# Editing a minibinder against an HTH AsnC-type domain protein

The target, an HTH AsnC-type domain-containing protein from Actinomycetes: MRAMEPAGHAELSTPRASRPTPYSAHMHHRPPPADQALLEALGRDGRLGYTDLGAATGMSEHTARRRLQRMIRDRDITFRCDLAHPVAGLSTVVLYRTAVPHTHLAGTGNALTRMEEVRLAVSISGSDNLLVMVWLRGLHAIDPFEAHLAERFPNLKVNDRTVVLHSRKRMGRLLDTTGRAIGHVPFSLPQV

The starting minibinder, 63 residues long: SYMEVEIISNGRSIDAEAEGTPEEKAREFAKAYIKAFGPSEEELELAIEFFKMVVETYEKNNS

In silico complex, binder last:
Amino acid sequence: MRAMEPAGHAELSTPRASRPTPYSAHMHHRPPPADQALLEALGRDGRLGYTDLGAATGMSEHTARRRLQRMIRDRDITFRCDLAHPVAGLSTVVLYRTAVPHTHLAGTGNALTRMEEVRLAVSISGSDNLLVMVWLRGLHAIDPFEAHLAERFPNLKVNDRTVVLHSRKRMGRLLDTTGRAIGHVPFSLPQV
Amino acid sequence: SYMEVEIISNGRSIDAEAEGTPEEKAREFAKAYIKAFGPSEEELELAIEFFKMVVETYEKNNS
Repeated sequence: MRAMEPAGHAELSTPRASRPTPYSAHMHHRPPPADQALLEALGRDGRLGYTDLGAATGMSEHTARRRLQRMIRDRDITFRCDLAHPVAGLSTVVLYRTAVPHTHLAGTGNALTRMEEVRLAVSISGSDNLLVMVWLRGLHAIDPFEAHLAERFPNLKVNDRTVVLHSRKRMGRLLDTTGRAIGHVPFSLPQV
Repeated sequence: SYMEVEIISNGRSIDAEAEGTPEEKAREFAKAYIKAFGPSEEELELAIEFFKMVVETYEKNNS
């Protein structure tokens, strides 16, 4: 059972903007070497072919293709990461700007925050009135989660999303160098 | 400038108010969130980034 986590992370973004984030102060973990290389390659040229991505990152072409195809299918995703602070583990955080009819706002916000993936929802006045922070197990989980949102909340419109790769220092659990596989890297992608 | 938000987590909510620059408002909302719902200190900077988006969206809604 996950501990109850309060909600909320606001981030200024544009659909195509890519900005360094100030996450250097909080987790100080870097992505696994393969994921780090993928992020670096995509940062230099987001249109690299799958063979070139596989070669550049040391992961299989199949893995690189599947992850890249999902990223490309998601419209107006802004990737933000702190490449100056390598980490052993990686969480995928998505910040959603959504709109719901005002009469459904309180009910939708409450229902969202009871979902395991949702850390926080914030309601404000105006057209984009419900902002949501979600923690997912990996980039592959984004498409299934958004499909689930659309099914469960048909009156909720996602107007923007920002994908943030959030690192967390996991002393002794993720970086144990004793050769014992802790097996507690909480990175599991749902298969579609 | 002044703004209000409703912060919702685990099916419960609080109201929060802040004024000042956009950065000052985002930090006050992040502190209110941390105090009310008690996540670890590790999440403060992520919360600040989220509340920067909240402030920007509010300003866009009302411009």

The site is largely a sheet. The binder's first strand pairs with the backbone of target Ala121 and Ser123, while its second helix covers target Leu95, Leu120, Val122, Leu131 and Met133 and reaches the loop from Ser125 to Asp128.

Nothing here is measured: structures and outcomes alike are computed predictions. Each step edits the best binder so far, called the reference.

## Step 1: Ile48Pro and Met53Ile

Problem: In the second helix, Ile48 makes no lasting target contact, while Met53 rests on target Leu95 and Leu131. Do Ile48Pro and Met53Ile affect binding?

Solution: They seem to: predicted binding weakens greatly, and no reliable pose emerges. Proline probably disrupts the helix, though isoleucine may also contribute.

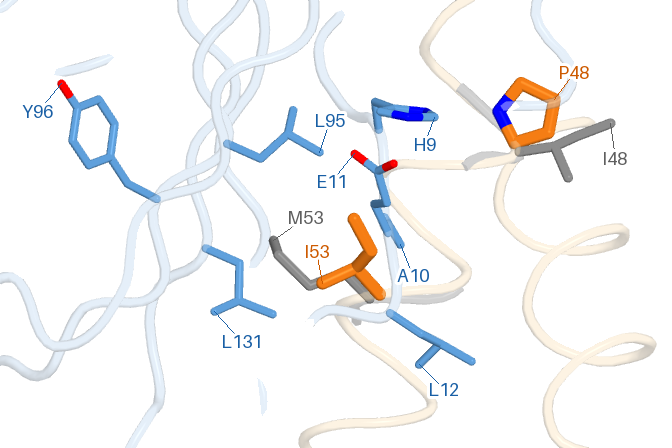
Met53Ile and Ile48Pro, with old side chains gray, new ones orange, and target residues, including Leu95 and Leu131, blue. Here and below, any dashes link polar atoms that lie close in one sampled model; some don't hold up in repeat predictions, and the text doesn't count them.

## Step 2: Tyr33Phe and Phe50Tyr

Problem: Tyr33, in the first helix, touches target Leu120. Phe50, in the second, sits among target Leu95, Leu120, Val122, Leu131, Val132 and Met133. Do Tyr33Phe and Phe50Tyr favour or disfavour binding?

Solution: They strongly disfavour predicted binding, leaving the binder's placement uncertain. Burying a hydroxyl at position 50 is a plausible cost, but neither edit is tested alone.

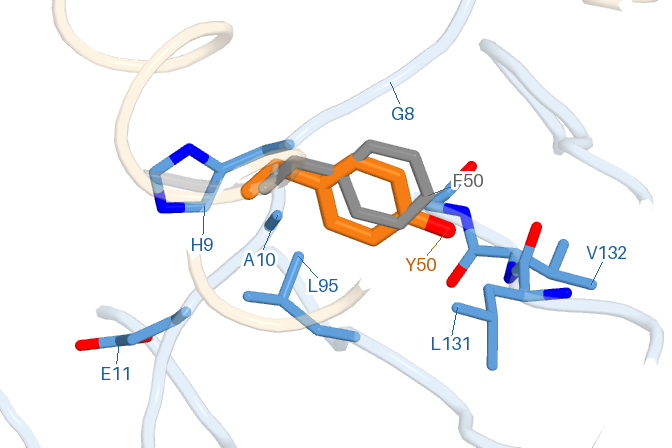
Phe50Tyr with target Leu95, Leu131, Val132 and Met133.

## Step 3: Glu56Arg

Problem: Glu56, in the second helix, has no consistent target partner. Does the Glu56Arg variant bind less or more avidly than the reference?

Solution: Less avidly, the prediction says. Arginine finds no partner either, and the pose shifts. Repulsion from target Arg97 is conceivable, but the contacts do not explain the loss.

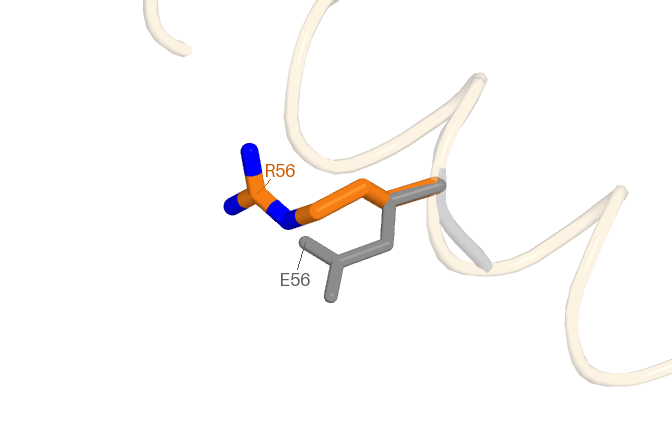
Glu56Arg, with no target residue near enough to draw.

## Step 4: Asn62His

Problem: Asn62, at the end of the second helix, only grazes target Ser125. Tell me whether Asn62His affects binding.

Solution: It seems to: predicted binding improves, and this variant becomes the reference. Histidine hydrogen-bonds to target Ser125 and lies against it, so a polar ring may suit this loop. The pose also shifts, and binder Glu49 gains a salt bridge to target Arg80.

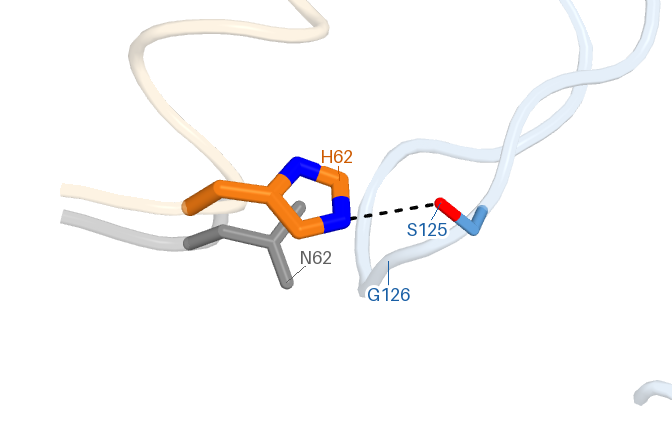
Asn62His with target Ser125 and Gly126.

## Step 5: Asn10Ala

Problem: Asn10, in the loop after the first strand, brushes target Thr113. Comment on whether Asn10Ala favours or disfavours binding.

Solution: It heavily disfavours modelled binding, and no dependable complex appears. Asparagine adopts turn conformations that alanine tolerates poorly, so it may be shaping this loop.

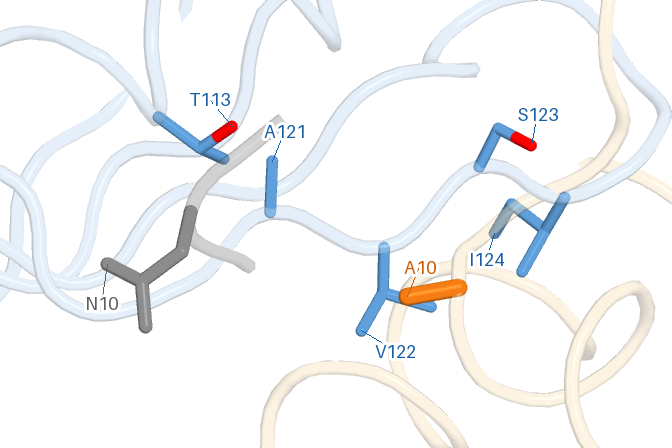
Asn10Ala with target Thr113 and Ala121 to Ile124.

## Step 6: Val54Trp and His62Gln

Problem: In the second helix, Val54 nestles against target Val122 and Leu131, and His62 hydrogen-bonds to target Ser125. With Val54Trp and His62Gln, is binding less or more avid?

Solution: Far less avid in the prediction, with no convincing pose. Tryptophan is probably too bulky for valine's space, although losing the histidine could also matter.

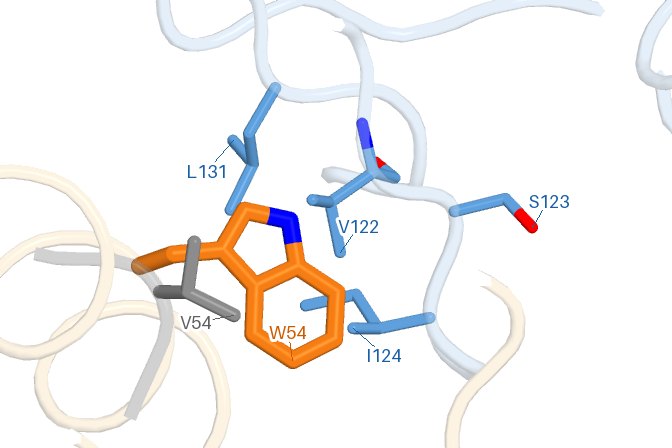
Val54Trp with target Val122, Ile124 and Leu131.

## Step 7: Gly38Asp and Glu42Asp

Problem: Gly38, in the loop between the helices, has no lasting target contact. Glu42, early in the second helix, skims target Pro86. Do Gly38Asp and Glu42Asp affect binding?

Solution: They seem to: computed binding improves, and both enter the reference. Asp38 has no regular partner, and Asp42 lightly touches target His85, Pro86 and Trp135. Binder Met53 gains contact with target Arg97, while binder Ile7 loses target Val122. These changes offer no clear explanation.

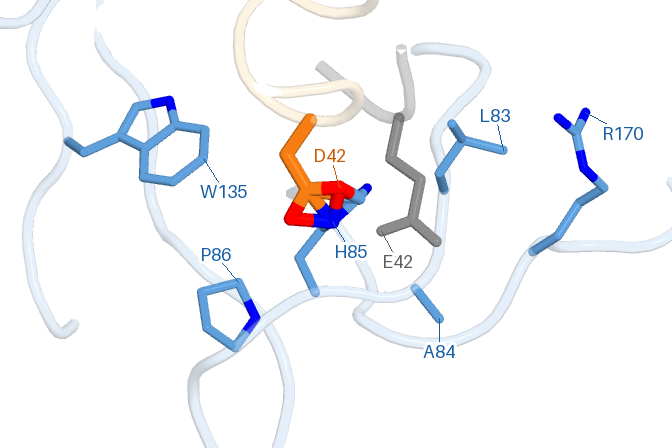
Glu42Asp with target His85, Pro86 and Trp135.

## Step 8: Gly11Leu and Phe50Tyr

Problem: The backbone of loop residue Gly11 hydrogen-bonds to target Thr113, and Phe50 fills the site's hydrophobic centre. Do Gly11Leu and Phe50Tyr favour or disfavour binding?

Solution: They sharply disfavour predicted binding, with no trustworthy pose. Suspicion falls on Phe50Tyr again, yet leucine could independently strain a loop that relies on glycine's flexibility.

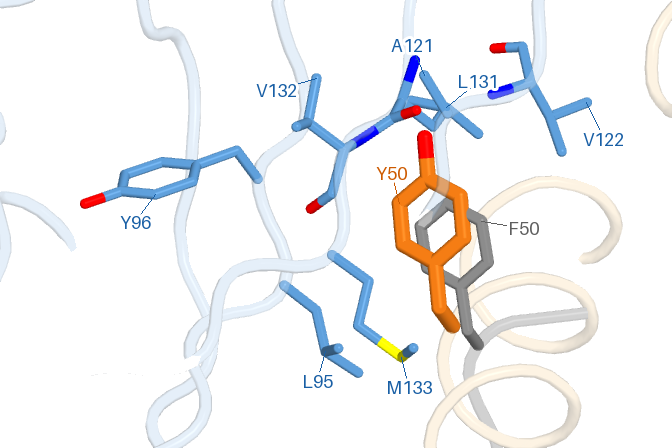
Phe50Tyr with target Leu95, Val122, Leu131 and Met133.

## Step 9: Asp42His

Problem: Asp42 makes glancing contact with target His85, Pro86 and Trp135. May I ask whether the Asp42His variant binds less or more avidly?

Solution: Less avidly, as modelled. Histidine settles against target Trp135, but that packing may not repay the loss of a negative charge, which generally stabilises the start of a helix.

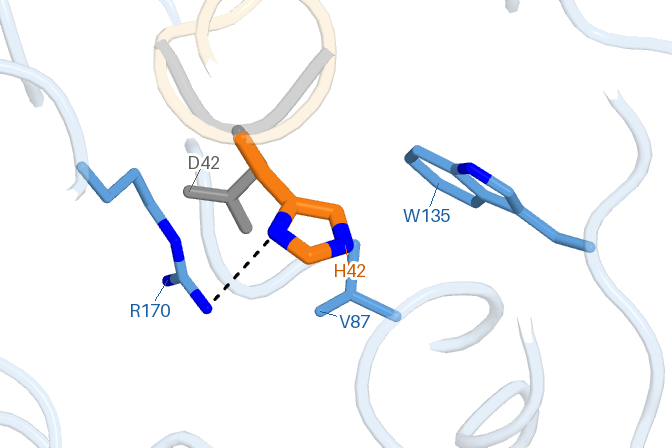
Asp42His with target Val87, Trp135 and Arg170.

## Step 10: Arg12Lys and Glu49Lys

Problem: Arg12, in the second strand, grazes target Asn110. Glu49, in the second helix, now lacks a regular target partner. Tell me whether Arg12Lys and Glu49Lys affect binding.

Solution: They don't appear to: predicted binding is similar, and the reference stays. Lys12 still grazes target Asn110, and Lys49 meets target Val164. Binder Glu41, Asp42 and Glu45 gain contacts with target Phe187, Arg168 and His166, respectively. Such peripheral contacts apparently add little.

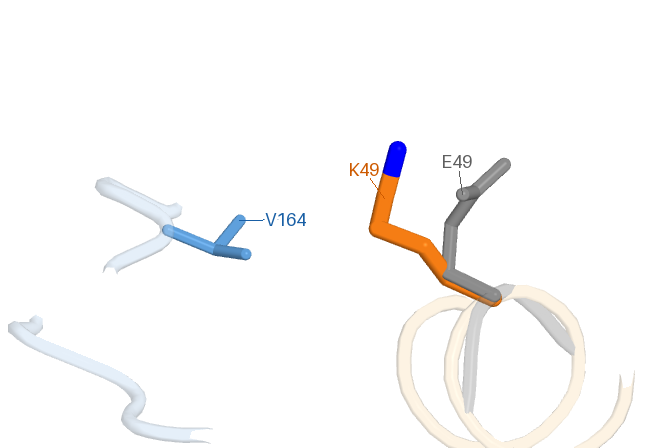
Glu49Lys with target Val164.

## Step 11: Asp42Glu

Problem: Asp42 sits loosely beside target His85, Pro86 and Trp135. Comment on whether Asp42Glu, which restores the starting residue, favours or disfavours binding.

Solution: It does neither in the prediction, so Asp42 stays. Glutamate leans on target Trp135, and either acid seems acceptable. This suggests that step 7's gain owes more to Gly38Asp, perhaps through the binder's loop conformation.

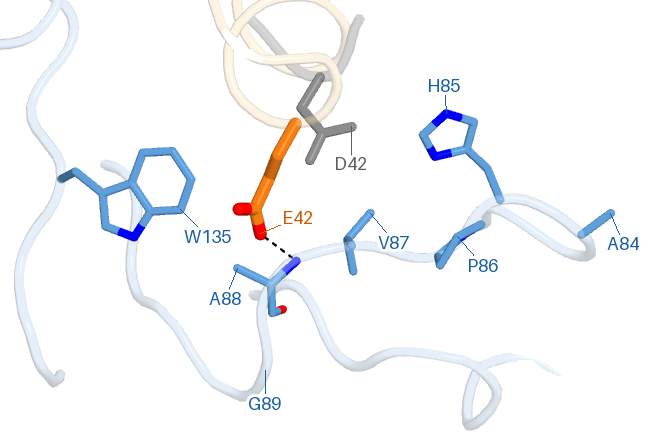
Asp42Glu with target His85, Pro86 and Trp135.

## Step 12: Val5Gln and Ser9His

Problem: In the first strand, Val5 touches target Val122 and Ile124, and Ser9 hydrogen-bonds to the backbone of target Arg119. Do Val5Gln and Ser9His make binding less or more avid?

Solution: Much less avid, as computed, and the binder cannot be reliably placed. Glutamine brings polarity to a hydrophobic contact, and histidine is much larger than serine. Either could upset the strand pairing.

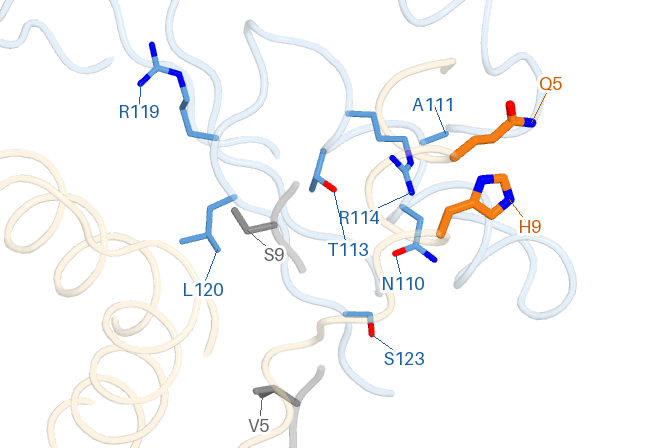
Ser9His and Val5Gln with target Thr113, Arg119 and Ser123.

## Step 13: Met53Asp

Problem: Met53 lies across target Leu95, Arg97 and Leu131. Does Met53Asp affect binding?

Solution: It seems to: predicted binding weakens drastically, with no credible pose. Although target Arg97 is nearby, a short, charged side chain probably cannot replace methionine against the leucines.

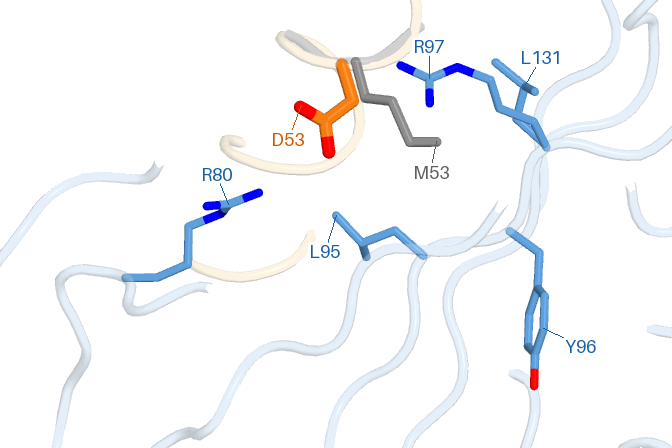
Met53Asp with target Leu95, Arg97 and Leu131.

## Step 14: Ala47Glu

Problem: Ala47, in the second helix, just reaches target Leu120 and Met133. Does Ala47Glu favour or disfavour binding?

Solution: It strongly disfavours modelled binding. Glutamate finds no stable contact, and the pose shifts. Binder Ile8 loses target Asn110, and binder Leu46 loses target Trp135 and His166. Alanine's small size probably lets the helix sit close to the sheet.

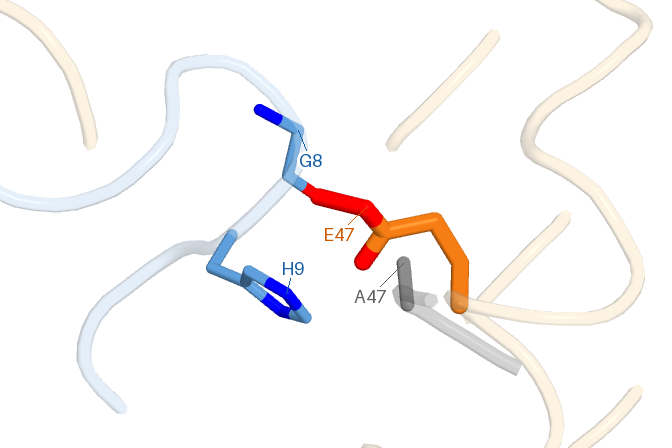
Ala47Glu with target Gly8 and His9.

## Step 15: Glu6Asn

Problem: Glu6, in the first strand, pairs backbone to backbone with target Ser123 and also hydrogen-bonds to its side chain. Does the Glu6Asn variant bind less or more avidly?

Solution: About equally avidly by prediction, so the reference stands. The backbone pairing survives, while the side-chain bond and binder Met53's contact with target Arg97 disappear. The backbone seems to matter most here.

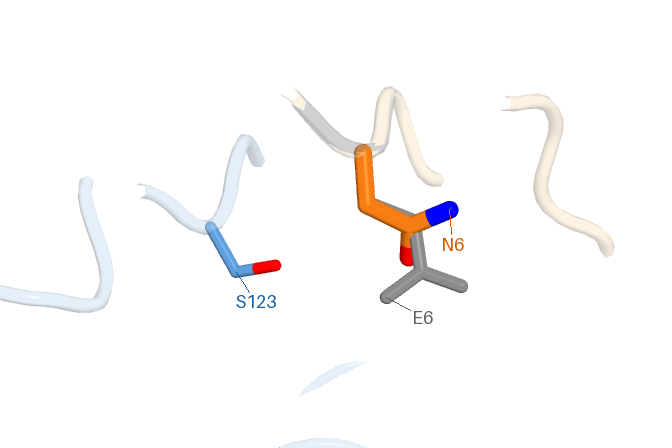
Glu6Asn with target Ser123.

## Step 16: Glu43Gly and Thr57Ile

Problem: In the second helix, Glu43 forms a salt bridge with target Arg119 and touches Trp135. Binder Thr57 hydrogen-bonds to target Arg97 and rests against it, Ile124 and Leu131. Do Glu43Gly and Thr57Ile affect binding?

Solution: They seem to: computed binding weakens. Gly43 keeps no steady contact, and Ile57 retains the packing without the hydrogen bond. Binder Leu46 and Met53 lose target His166 and Arg97, respectively. Either missing polar interaction, or glycine loosening the helix, could be responsible.

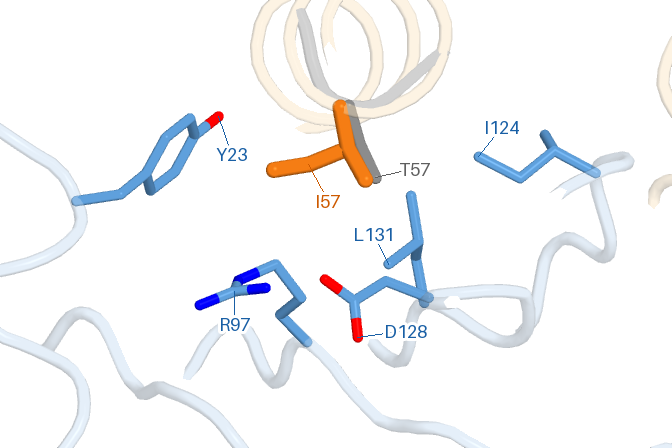
Thr57Ile with target Arg97, Ile124 and Leu131.

## Step 17: Phe50Glu and Val54Thr

Problem: Phe50 and Val54 both press on target Val122 and Leu131 at the site's centre. Comment on whether Phe50Glu and Val54Thr favour or disfavour binding.

Solution: They greatly disfavour predicted binding, and no dependable pose remains. Burying a charge and a hydroxyl on this hydrophobic surface is probably costly, though their shares cannot be separated.

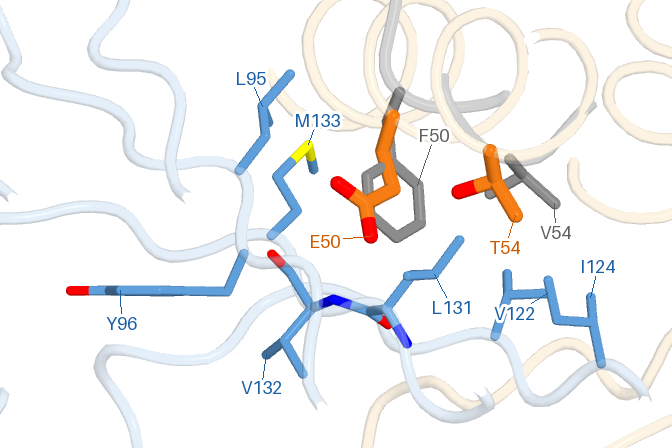
Phe50Glu and Val54Thr with target Leu95, Val122, Leu131 and Met133.

## Step 18: Arg12Lys

Problem: Arg12 makes only faint contact with target Asn110. With Arg12Lys alone, is binding less or more avid?

Solution: About equally avid, as modelled, and the reference is unchanged. Lys12 has no lasting contact, and binder Glu43 loses target Trp135. Either basic residue seems adequate, which suggests that Glu49Lys in step 10 is also roughly neutral.

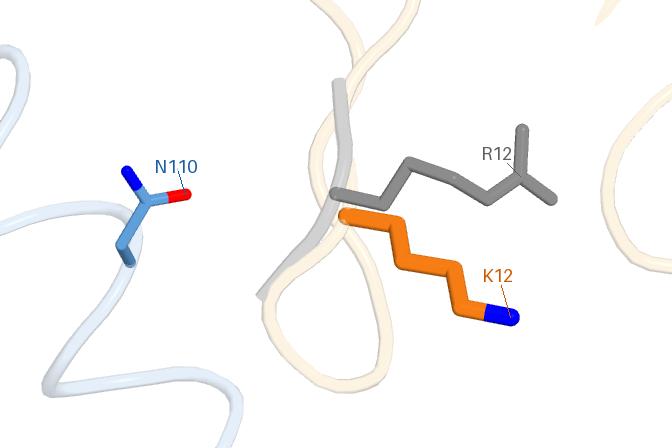
Arg12Lys with target Asn110.

## What this target wants from a binder

The best design carries Gly38Asp, Glu42Asp and Asn62His. It is predicted to bind far better than the start, with a confidently modelled interface.

Its sequence: SYMEVEIISNGRSIDAEAEGTPEEKAREFAKAYIKAFDPSEDELELAIEFFKMVVETYEKNHS

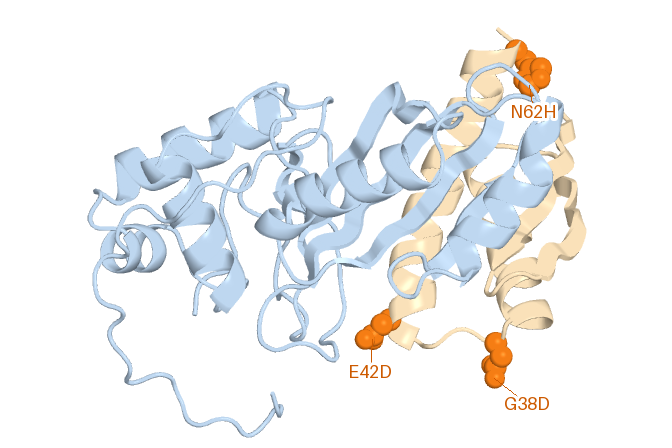
The final complex, with the target pale blue, the binder pale orange and side chains that differ from the start as orange spheres.

The predictions favour a strand paired with target Ala121 and Ser123, carrying hydrophobic side chains at binder positions 5 and 8. Binder Ser9, Asn10 and Gly11 then supply hydrogen bonds to target Arg119 and Thr113.

They also favour a hydrophobic helix face on the sheet: binder Phe50 at the centre, surrounded by Leu46, Phe51, Met53 and Val54, with a small residue at 47. Around this core, the best design pairs binder Glu43 with target Arg119, binder Glu56 and Thr57 with target Arg97, and binder Asn61 and His62 with the target's Ser125 loop. Either acid suits binder position 42, and aspartate appears useful at 38, while positions 6, 12 and 49 tolerate the polar replacements tried.

The predictions argue against acids at binder positions 47 and 53, alanine at 10, histidine at 42 and arginine at 56. Paired edits suggest, less certainly, avoiding polar groups at 50, extra bulk at 54 and proline within the second helix.